A binder for this site has to solve a mixed chemical problem. The target, a DUF4262 domain-containing protein from Pseudonocardia, presents aromatic and aliphatic side chains beside a loop rich in glycine and arginine. Nonpolar surface needs covering, while any charged group or backbone amide that loses its water needs a new partner. Our binder is a helical miniprotein of 91 residues. The structures and effects described here are predictions from a structural model, plausible but not verified by experiment.

The target sequence is: MCAMCASESYEQVVADLAETVREHGWAVRVVYGTGRRPPWAYTVGLGSSGLPELVVTGLPAERAVDLLNDVAEHVLDAGVAPRPGERAAAALEYVEVAEPDAHLVHAVALYGEGRRAVQVVWADEAGRWPWDPAAGGVQPVLGPRSPDAPPLT

The starting binder sequence is: NEKIHLSALLEVFKKMLESKSPDVKQAIKKILDSGFEISEEEFKEIVKNLSEDEADDLMFYILNFLQAMGASVSTVESVKDEMTSIIKALQ

A model of the two together, with the target as the first chain:
């Protein structure tokens, strides 16, 4: 298999990413999942506005991108950092990411280590959160749930 | 910006590589040294002695390295499908 024969240059990827961040305030990157690793996605660039980057796990790329764009737009417009335990919506709750540098490859590449990240944790169609024992482990939560968070239901 | 660079991205992947098992590191190194130009038979040889966890870890690294280096979505998904098929056939 000759995967690199079809690749665009790294320089073009970086230039496109930097352009998106300059024009829109953030870009979204996807980390591909495997059979044993759920996918995740994260924003790049919100840290330049003094805000944590956003992360979502366990969603297909299209849904992850849509969710992060919606939340990032709201967060940037408000200019206020998400608080761990705060609900962005009835089915969305923020969690501080414990080890952001391990998950935000392009943010580390562009801005260095040490950027904060907040995960947007979602409840499924049945209203189950990933902390529910009945949840199937499809949404890894990358840090401890805030003790200030409201009851799950 | 443009001054944040290939070397910084490669350093992140180098750190990820250093955390892998010796067998996974060796597999990744073989694939990278080939410039991603390996046959199905060569890939089978590389992965045949890896555990399921190790094969999954290899696939995770390779797919995300390809994406980071500019591979299109269709290319990454094609590679994922090929690697998955070969690994399943060996398991």
């Amino acid at each position: 298999m000759c995967a690199m024969c079809a690749s665009e240059s790294y320089e073009q990827v970086v230039a496109d990413l930097a352009e998106t961040v300059r024009e829109h305030g953030w870009a979204v990157r996807v980390v591909y999942g495997t059979g044993r690793r759920p996918p995740w996605a994260y924003t790049v660039g919100l840290g330049s506005s003094g805000l944590p980057e956003l992360v979502v796990t366990g969603l297909p790329a299209e849904r992850a991108v849509d969710l992060l764009n919606d939340v990032a737009e709201h967060v940037l417009d408000a200019g206020v950092a998400p608080r761990p335990g705060e609900r962005a919506a009835a089915a969305l709750e923020y969690v501080e990411v414990a080890e952001p540098d391990a998950h935000l490859v392009h943010a580390v590449a562009l801005y260095g280590e040490g950027r904060r990240a907040v995960q947007v944790v979602w409840a499924d169609e049945a209203g189950r959160w990933p902390w529910d024992p009945a949840a199937g482990g499809v949404q890894p939560v990358l840090g401890p749930r805030s003790p200030d968070a409201p009851p799950l239901t | 910006n443009e001054k944040i660079h290939l070397s910084a991205l490669l350093e992140v992947f180098k750190k990820m590589l250093e955390s892998k098992s010796p067998d996974v590191k060796q597999a990744i190194k073989k694939i990278l040294d080939s410039g991603f130009e390996i046959s199905e038979e060569e890939f089978k040889e590389i992965v045949k002695n890896l555990s399921e966890d190790e094969a999954d870890d290899l696939m995770f690294y390779i797919l995300n390295f390809l994406q980071a280096m500019g591979a299109s979505v269709s290319t990454v998904e094609s590679v994922k499908d090929e690697m998955t098929s070969i690994i399943k056939a060996l398991q």

At the start, the binder's first helix lies against Tyr10 and Val105 of the target. Its fourth helix runs along the target's Val30 to Arg37, and its fifth reaches Tyr32 and Gly33. Each design is built on the best one so far, the current lead, and compared with it.

The first design combines E37N and D56T. The binder's Glu37, in a loop, rests against target Cys2. Asp56, in the fourth helix, hydrogen-bonds to the target's Thr34 and to the backbone of Gly35 and Arg36, and forms a salt bridge with Arg37. When binding is evaluated, the pair is predicted to hurt it severely. The model cannot place this binder reliably, so there are no new contacts to read. Threonine lacks the charge and hydrogen-bonding pattern of a carboxylate, which makes the loss of Asp56 a reasonable suspect, although the two mutations are not separated. The starting design remains the lead.

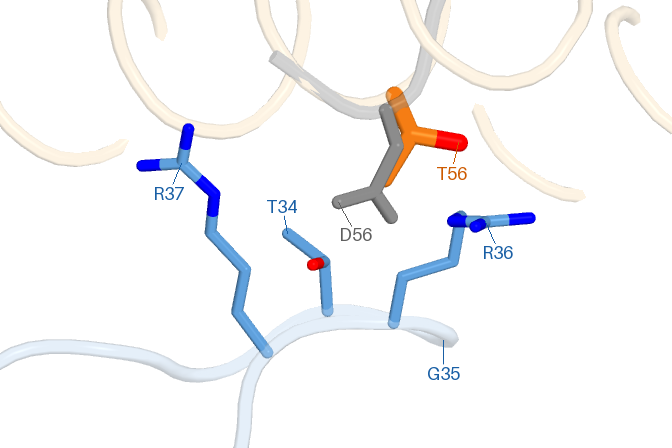
D56T overlaid on the earlier design's pose near target Thr34, Gly35, Arg36 and Arg37, with the old side chain gray, the new one orange and target residues blue. In every panel, a dashed line is a polar contact in that particular model; the text goes by what most predictions agree on, which may be fewer bonds.

The next design makes Q67S and M69Q in the fourth helix. Gln67 hydrogen-bonds to the backbone of target Val30 and leans on Tyr32, while Met69 lies against target Tyr10. For this pair, predicted binding is much higher. Ser67 keeps the Tyr32 contact and hydrogen-bonds to target Arg29, through its own backbone as well. Gln69 stays on Tyr10 and gains a backbone-to-backbone hydrogen bond with target Glu8. The first helix also adjusts, losing a hydrogen bond to Tyr10 but reaching the target's Glu11, His106 and Gly112. A smaller residue at 67 may let the helix settle closer, though either mutation could be responsible. Both are carried forward.

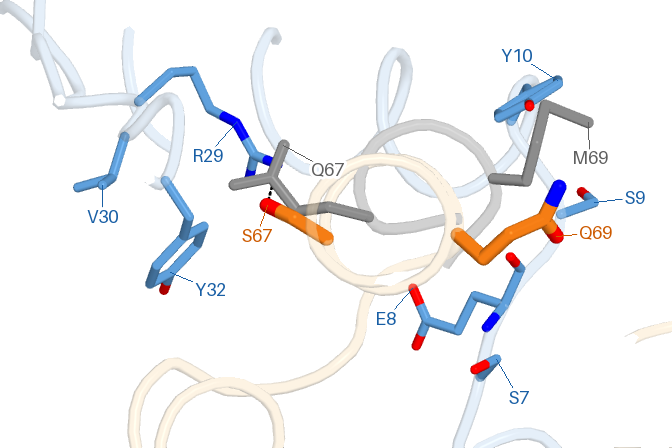
Q67S and M69Q with the target's Glu8, Tyr10, Arg29, Val30 and Tyr32.

Now consider K3Y, G35Q and D56V. In the binder, Lys3 of the first helix only grazes target Ala109 and Leu110, and loop residue Gly35 grazes target Met4. Asp56 holds its network with the target's Thr34 to Arg37. The flag on this trio is a large predicted loss of affinity. No dependable arrangement of the complex emerges. Valine can form neither side-chain hydrogen bonds nor a salt bridge, so it probably leaves the polar loop unsatisfied, but the other mutations may contribute. None is kept.

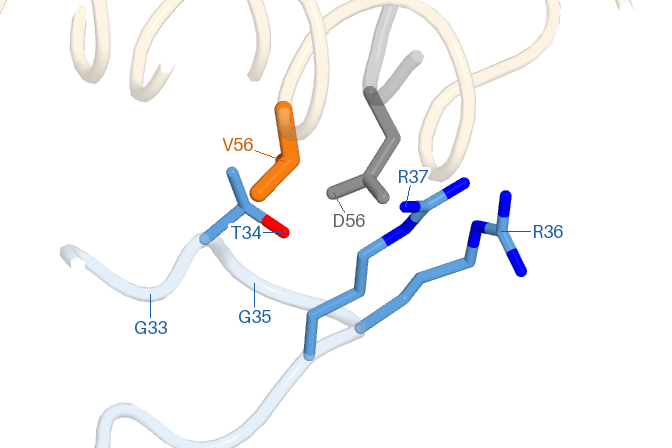
D56V overlaid on the earlier design's pose, beside target Gly33 through Arg37.

V73I is a single mutation in the fifth helix, where valine only brushes the target's Tyr32 and Ala61. The calculations indicate that it favors complex formation. Ile73 sits against target Ala61 and Glu62. The likely reason is that one extra carbon closes a small gap while preserving the branched, nonpolar character of the side chain. This design becomes the current lead.

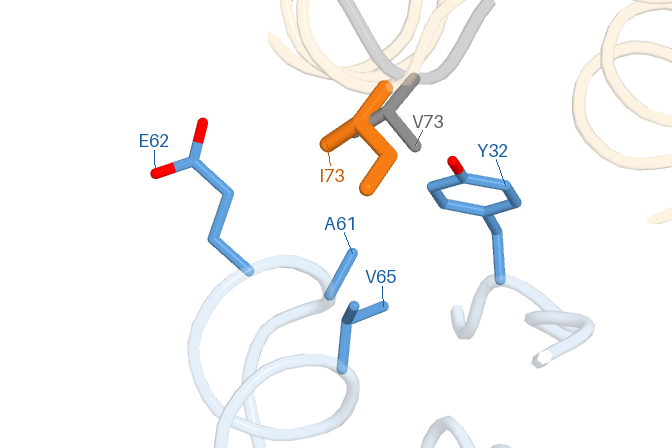
V73I among target Tyr32, Ala61, Glu62 and Val65.

A change is then made to the first helix, L10E, where the binder's leucine touches the target's Tyr10. The predicted outcome for binding is an improvement. Glu10 still lies against the tyrosine, no new polar bond appears, and Ile73 loses its contact with target Glu62. The contacts do not explain the gain. Perhaps glutamate suits a partly exposed position, offering its methylene groups to the ring and its charge to water. L10E is retained.

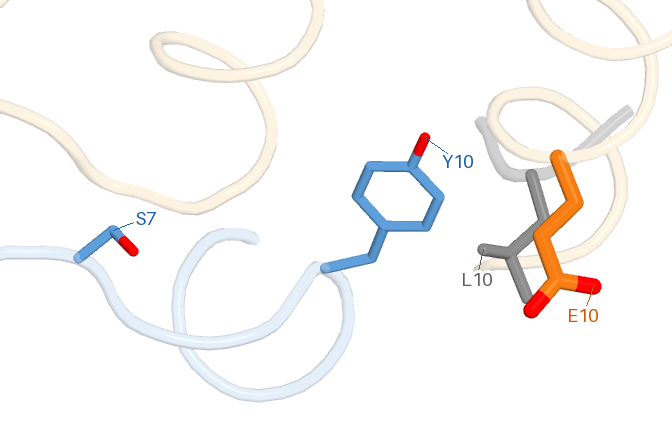
L10E beside the target's Ser7 and Tyr10.

The following design pairs H5P with F65K. His5, in the first helix, shares a backbone hydrogen bond with target Ala109, and Phe65, in the fourth, has only a glancing contact with target Tyr10. The pair is worth a look because it is predicted to impair binding. Lys65 gains a hydrogen bond to Tyr10, but Pro5 only skims Val108 and Ala109. The binder's Leu6 also leaves target Val14, and Leu63 leaves target Tyr32. Proline has no amide hydrogen and restricts the backbone, so it may disturb how the first helix sits. The lead is unchanged.

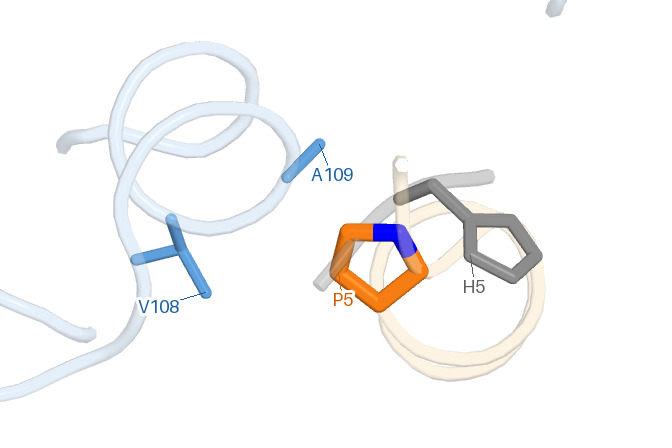
H5P next to target Val108 and Ala109.

Next come L9I, V12H and M59L. In the first helix, Leu9 nestles among the target's Tyr10, Val105, His106 and Ala109, and Val12 touches Val105. In the fourth, Met59 covers target Thr34. Evaluated together, these mutations are predicted to help binding. Each new residue keeps its predecessor's partners, so the contacts offer no clear explanation. A subtly better fit is possible, but we cannot assign it to any one position. All three enter the current lead.

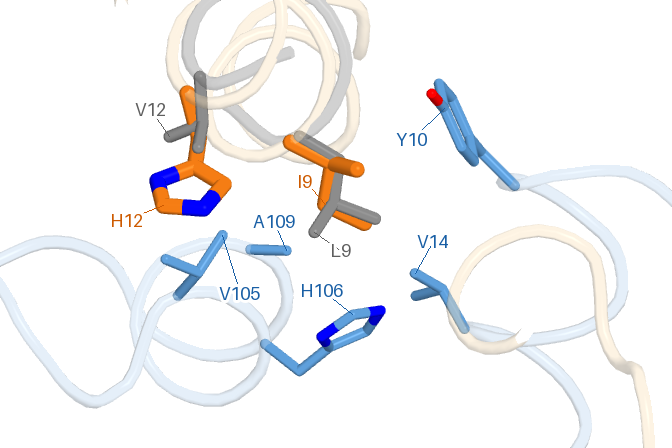
L9I and V12H with target Tyr10, Val14, Val105, His106 and Ala109.

E37D shortens an acidic side chain in a binder loop. In the current lead, Glu37 has no lasting contact with the target. For E37D, predicted binding is steady. Asp37 finds no partner either, as we might expect of a residue left mostly to solvent, and the mutation is not adopted.

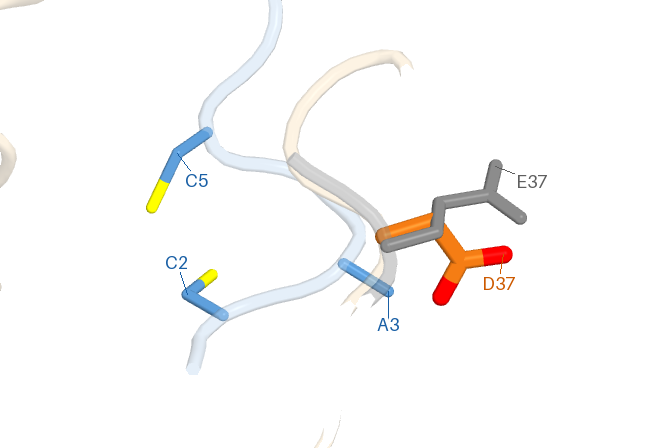
E37D with the target's Cys2, Ala3 and Cys5.

E37T replaces the same unengaged glutamate with a small, neutral residue. The flag here is a probable lack of effect on modelled affinity. Thr37 touches target Ala3, while the binder's Asp56 loses its hydrogen bond to the backbone of target Gly35. These differences may cancel or may simply be too small to matter, and Glu37 stays. The tolerance at this position adds suspicion to D56T in the first design, although E37N itself is never tested alone.

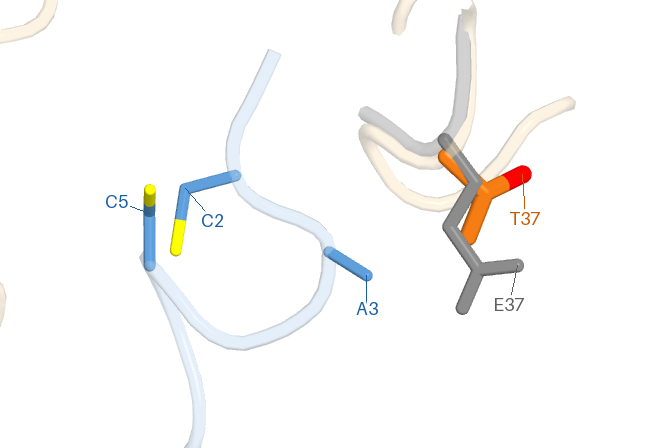
E37T with the target's Cys2, Ala3 and Cys5.

A68S adds a hydroxyl to a fourth-helix alanine that rests on target Tyr10. The calculations indicate that it is neutral toward complex formation. Ser68 keeps that contact without gaining a hydrogen bond to the target, and the bond from Asp56 to target Gly35 again drops out. Apparently either small residue fits here. The lead keeps alanine.

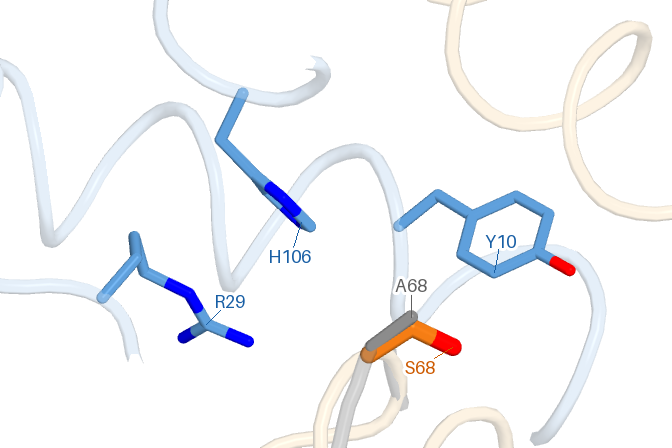
A68S near target Tyr10, Arg29 and His106.

Three changes are now made along the fourth helix: A55M, F65K and A68S. Ala55 has no persistent target contact, Phe65 grazes target Tyr10, and Ala68 lies against it. The predicted outcome for binding is essentially no change. Met55 remains unengaged, Ser68 stays on Tyr10, and Lys65 both rests on and hydrogen-bonds to that tyrosine. The Asp56 bond to target Gly35 is once more absent. A new hydrogen bond need not bring a net gain, perhaps because lysine gives up water and flexibility to form it. These mutations are set aside, but the tolerance of Lys65 points toward proline as the trouble in the earlier pairing of H5P and F65K.

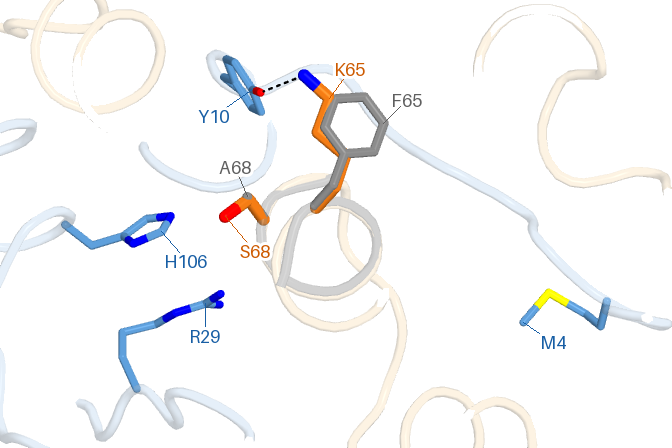
F65K and A68S with target Met4, Tyr10, Arg29 and His106.

Another design joins H5P to K29Q. In this lead His5 rests against target Ala109, while Lys29, in the second helix, makes no sustained contact with the target. This combination merits attention because it is expected to weaken binding. Pro5 still touches Ala109 and Gln29 touches nothing on the target, but the binder's Ala8 loses target Val108. A shift of the first helix caused by proline is the simplest inference. Neither mutation is kept.

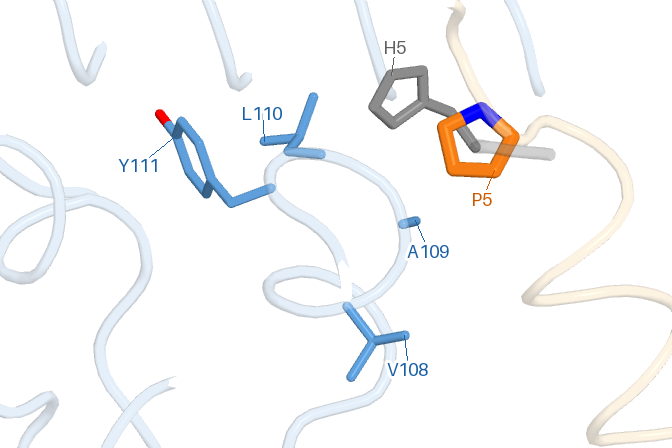
H5P alongside target Val108, Ala109, Leu110 and Tyr111.

We turn to A8W, F13I and D56E. In the first helix, Ala8 sits against target Val108 and Ala109, and Phe13 lightly brushes target Tyr10. Asp56 is engaged with the target's Thr34 to Arg37. On evaluation, the set is predicted to hurt binding greatly. Glu56 hydrogen-bonds and forms a salt bridge with Arg36, but lacks the links to Thr34, Gly35 and Arg37. Trp8 contacts Val105 and Ala109, and Ile13 loses touch with the target. The binder's Leu6 leaves Glu11 and Val14, and Ile9 leaves His106. New contacts from binder Met16 to Trp40, and from Asp53 and Asp57 to Arg36, do not compensate. Glutamate may be too long for the loop and tryptophan too bulky for alanine's place, but their effects cannot be separated. The current lead stands.

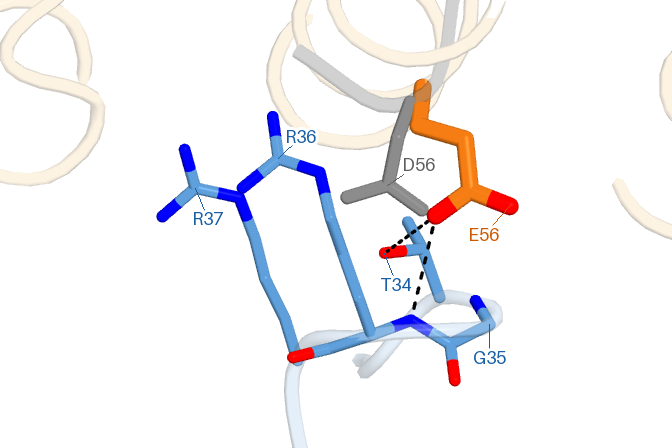
D56E with target Thr34, Gly35, Arg36 and Arg37.

K3L and H5P both alter the start of the first helix, where Lys3 has no regular partner on the target and His5 rests on target Ala109. For this design, computed binding is much lower. Leu3 reaches target Val14 and the binder's Ile4 reaches Ala109, but Pro5 loses steady contact. Leu6 leaves Val14, and Ala8 leaves Val108 and Ala109. This exchange of partners suggests that the helix has slipped out of position. Both mutations are dropped.

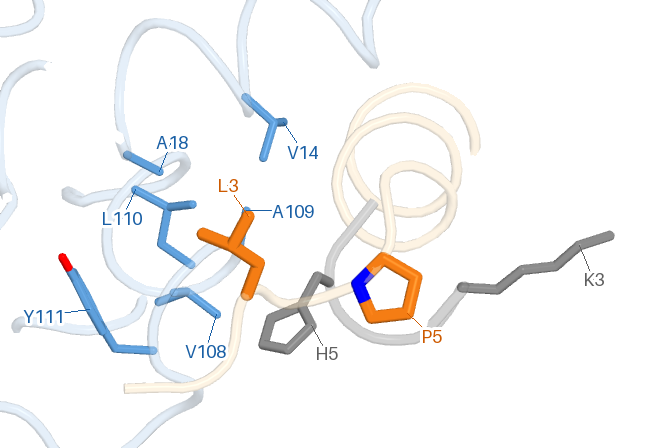
K3L and H5P with target Val14, Ala18 and Val108 through Tyr111.

F65W enlarges the fourth-helix aromatic residue that just reaches target Tyr10. The flag on F65W is little or no change in predicted affinity. Trp65 makes the same marginal contact, so the larger ring probably buries little additional target surface. Phe65 is retained.

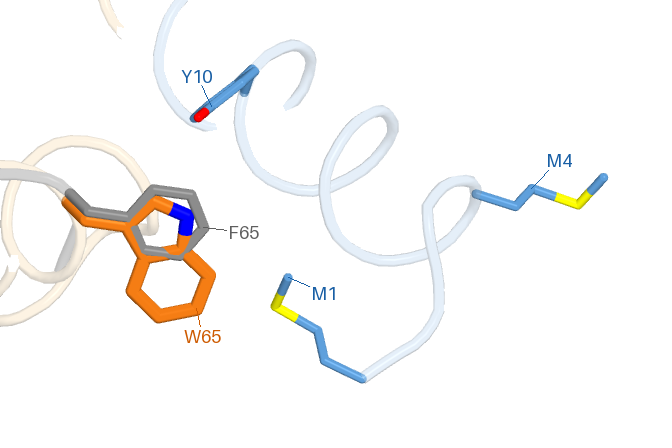
F65W near the target's Met1, Met4 and Tyr10.

The best design overall carries L9I, L10E, V12H, M59L, Q67S, M69Q and V73I. Its interface is modelled with confidence, and it is predicted to bind far better than the starting design.

Its sequence is: NEKIHLSAIEEHFKKMLESKSPDVKQAIKKILDSGFEISEEEFKEIVKNLSEDEADDLLFYILNFLSAQGASISTVESVKDEMTSIIKALQ

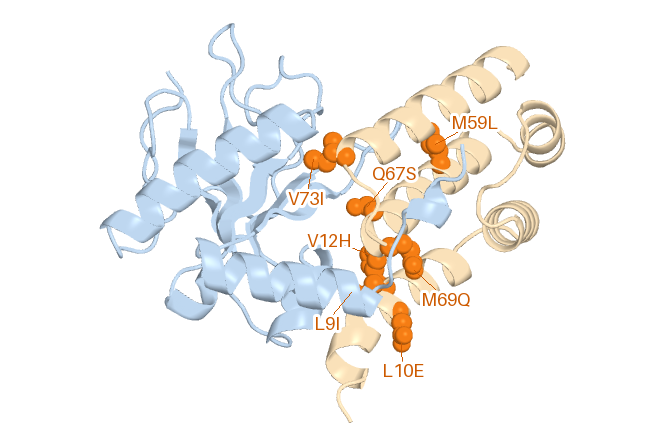
The final complex, with the target pale blue, the binder pale orange and the side chains that differ from the start as orange spheres.

What, then, does this target want? At its loop from Thr34 to Arg37, the predictions favor a short carboxylate at binder position 56, supported by Glu52, Asp53 and Asp57 facing the two arginines. Every design that replaces Asp56 fares much worse, although each also carries other mutations. Beside this polar network, the binder's Phe60 covers target Val31, Thr34, Arg37 and Trp40, and Asn64 hydrogen-bonds to the backbone of target Tyr32. Neither is varied, so their importance is inferred from contacts alone. Further along, the predictions favor Ser67 and Gln69 as a pair, bonding to target Arg29 and Glu8, and isoleucine at 73 against target Ala61.

On the first helix, the favored arrangement has aliphatic residues at 6 and 9 against target Tyr10 and its neighbors, alanine at 8 against Val108 and Ala109, glutamate at 10, and histidine at 12 on Val105. The predictions argue against proline at 5, which appears only in poorer designs though never alone, and they suggest caution with bulk at 8. Binder positions 37, 65 and 68 accept some variation without predicted gain. Above all, the models favor keeping the acidic residues matched to the target's arginine loop and the first helix undisturbed.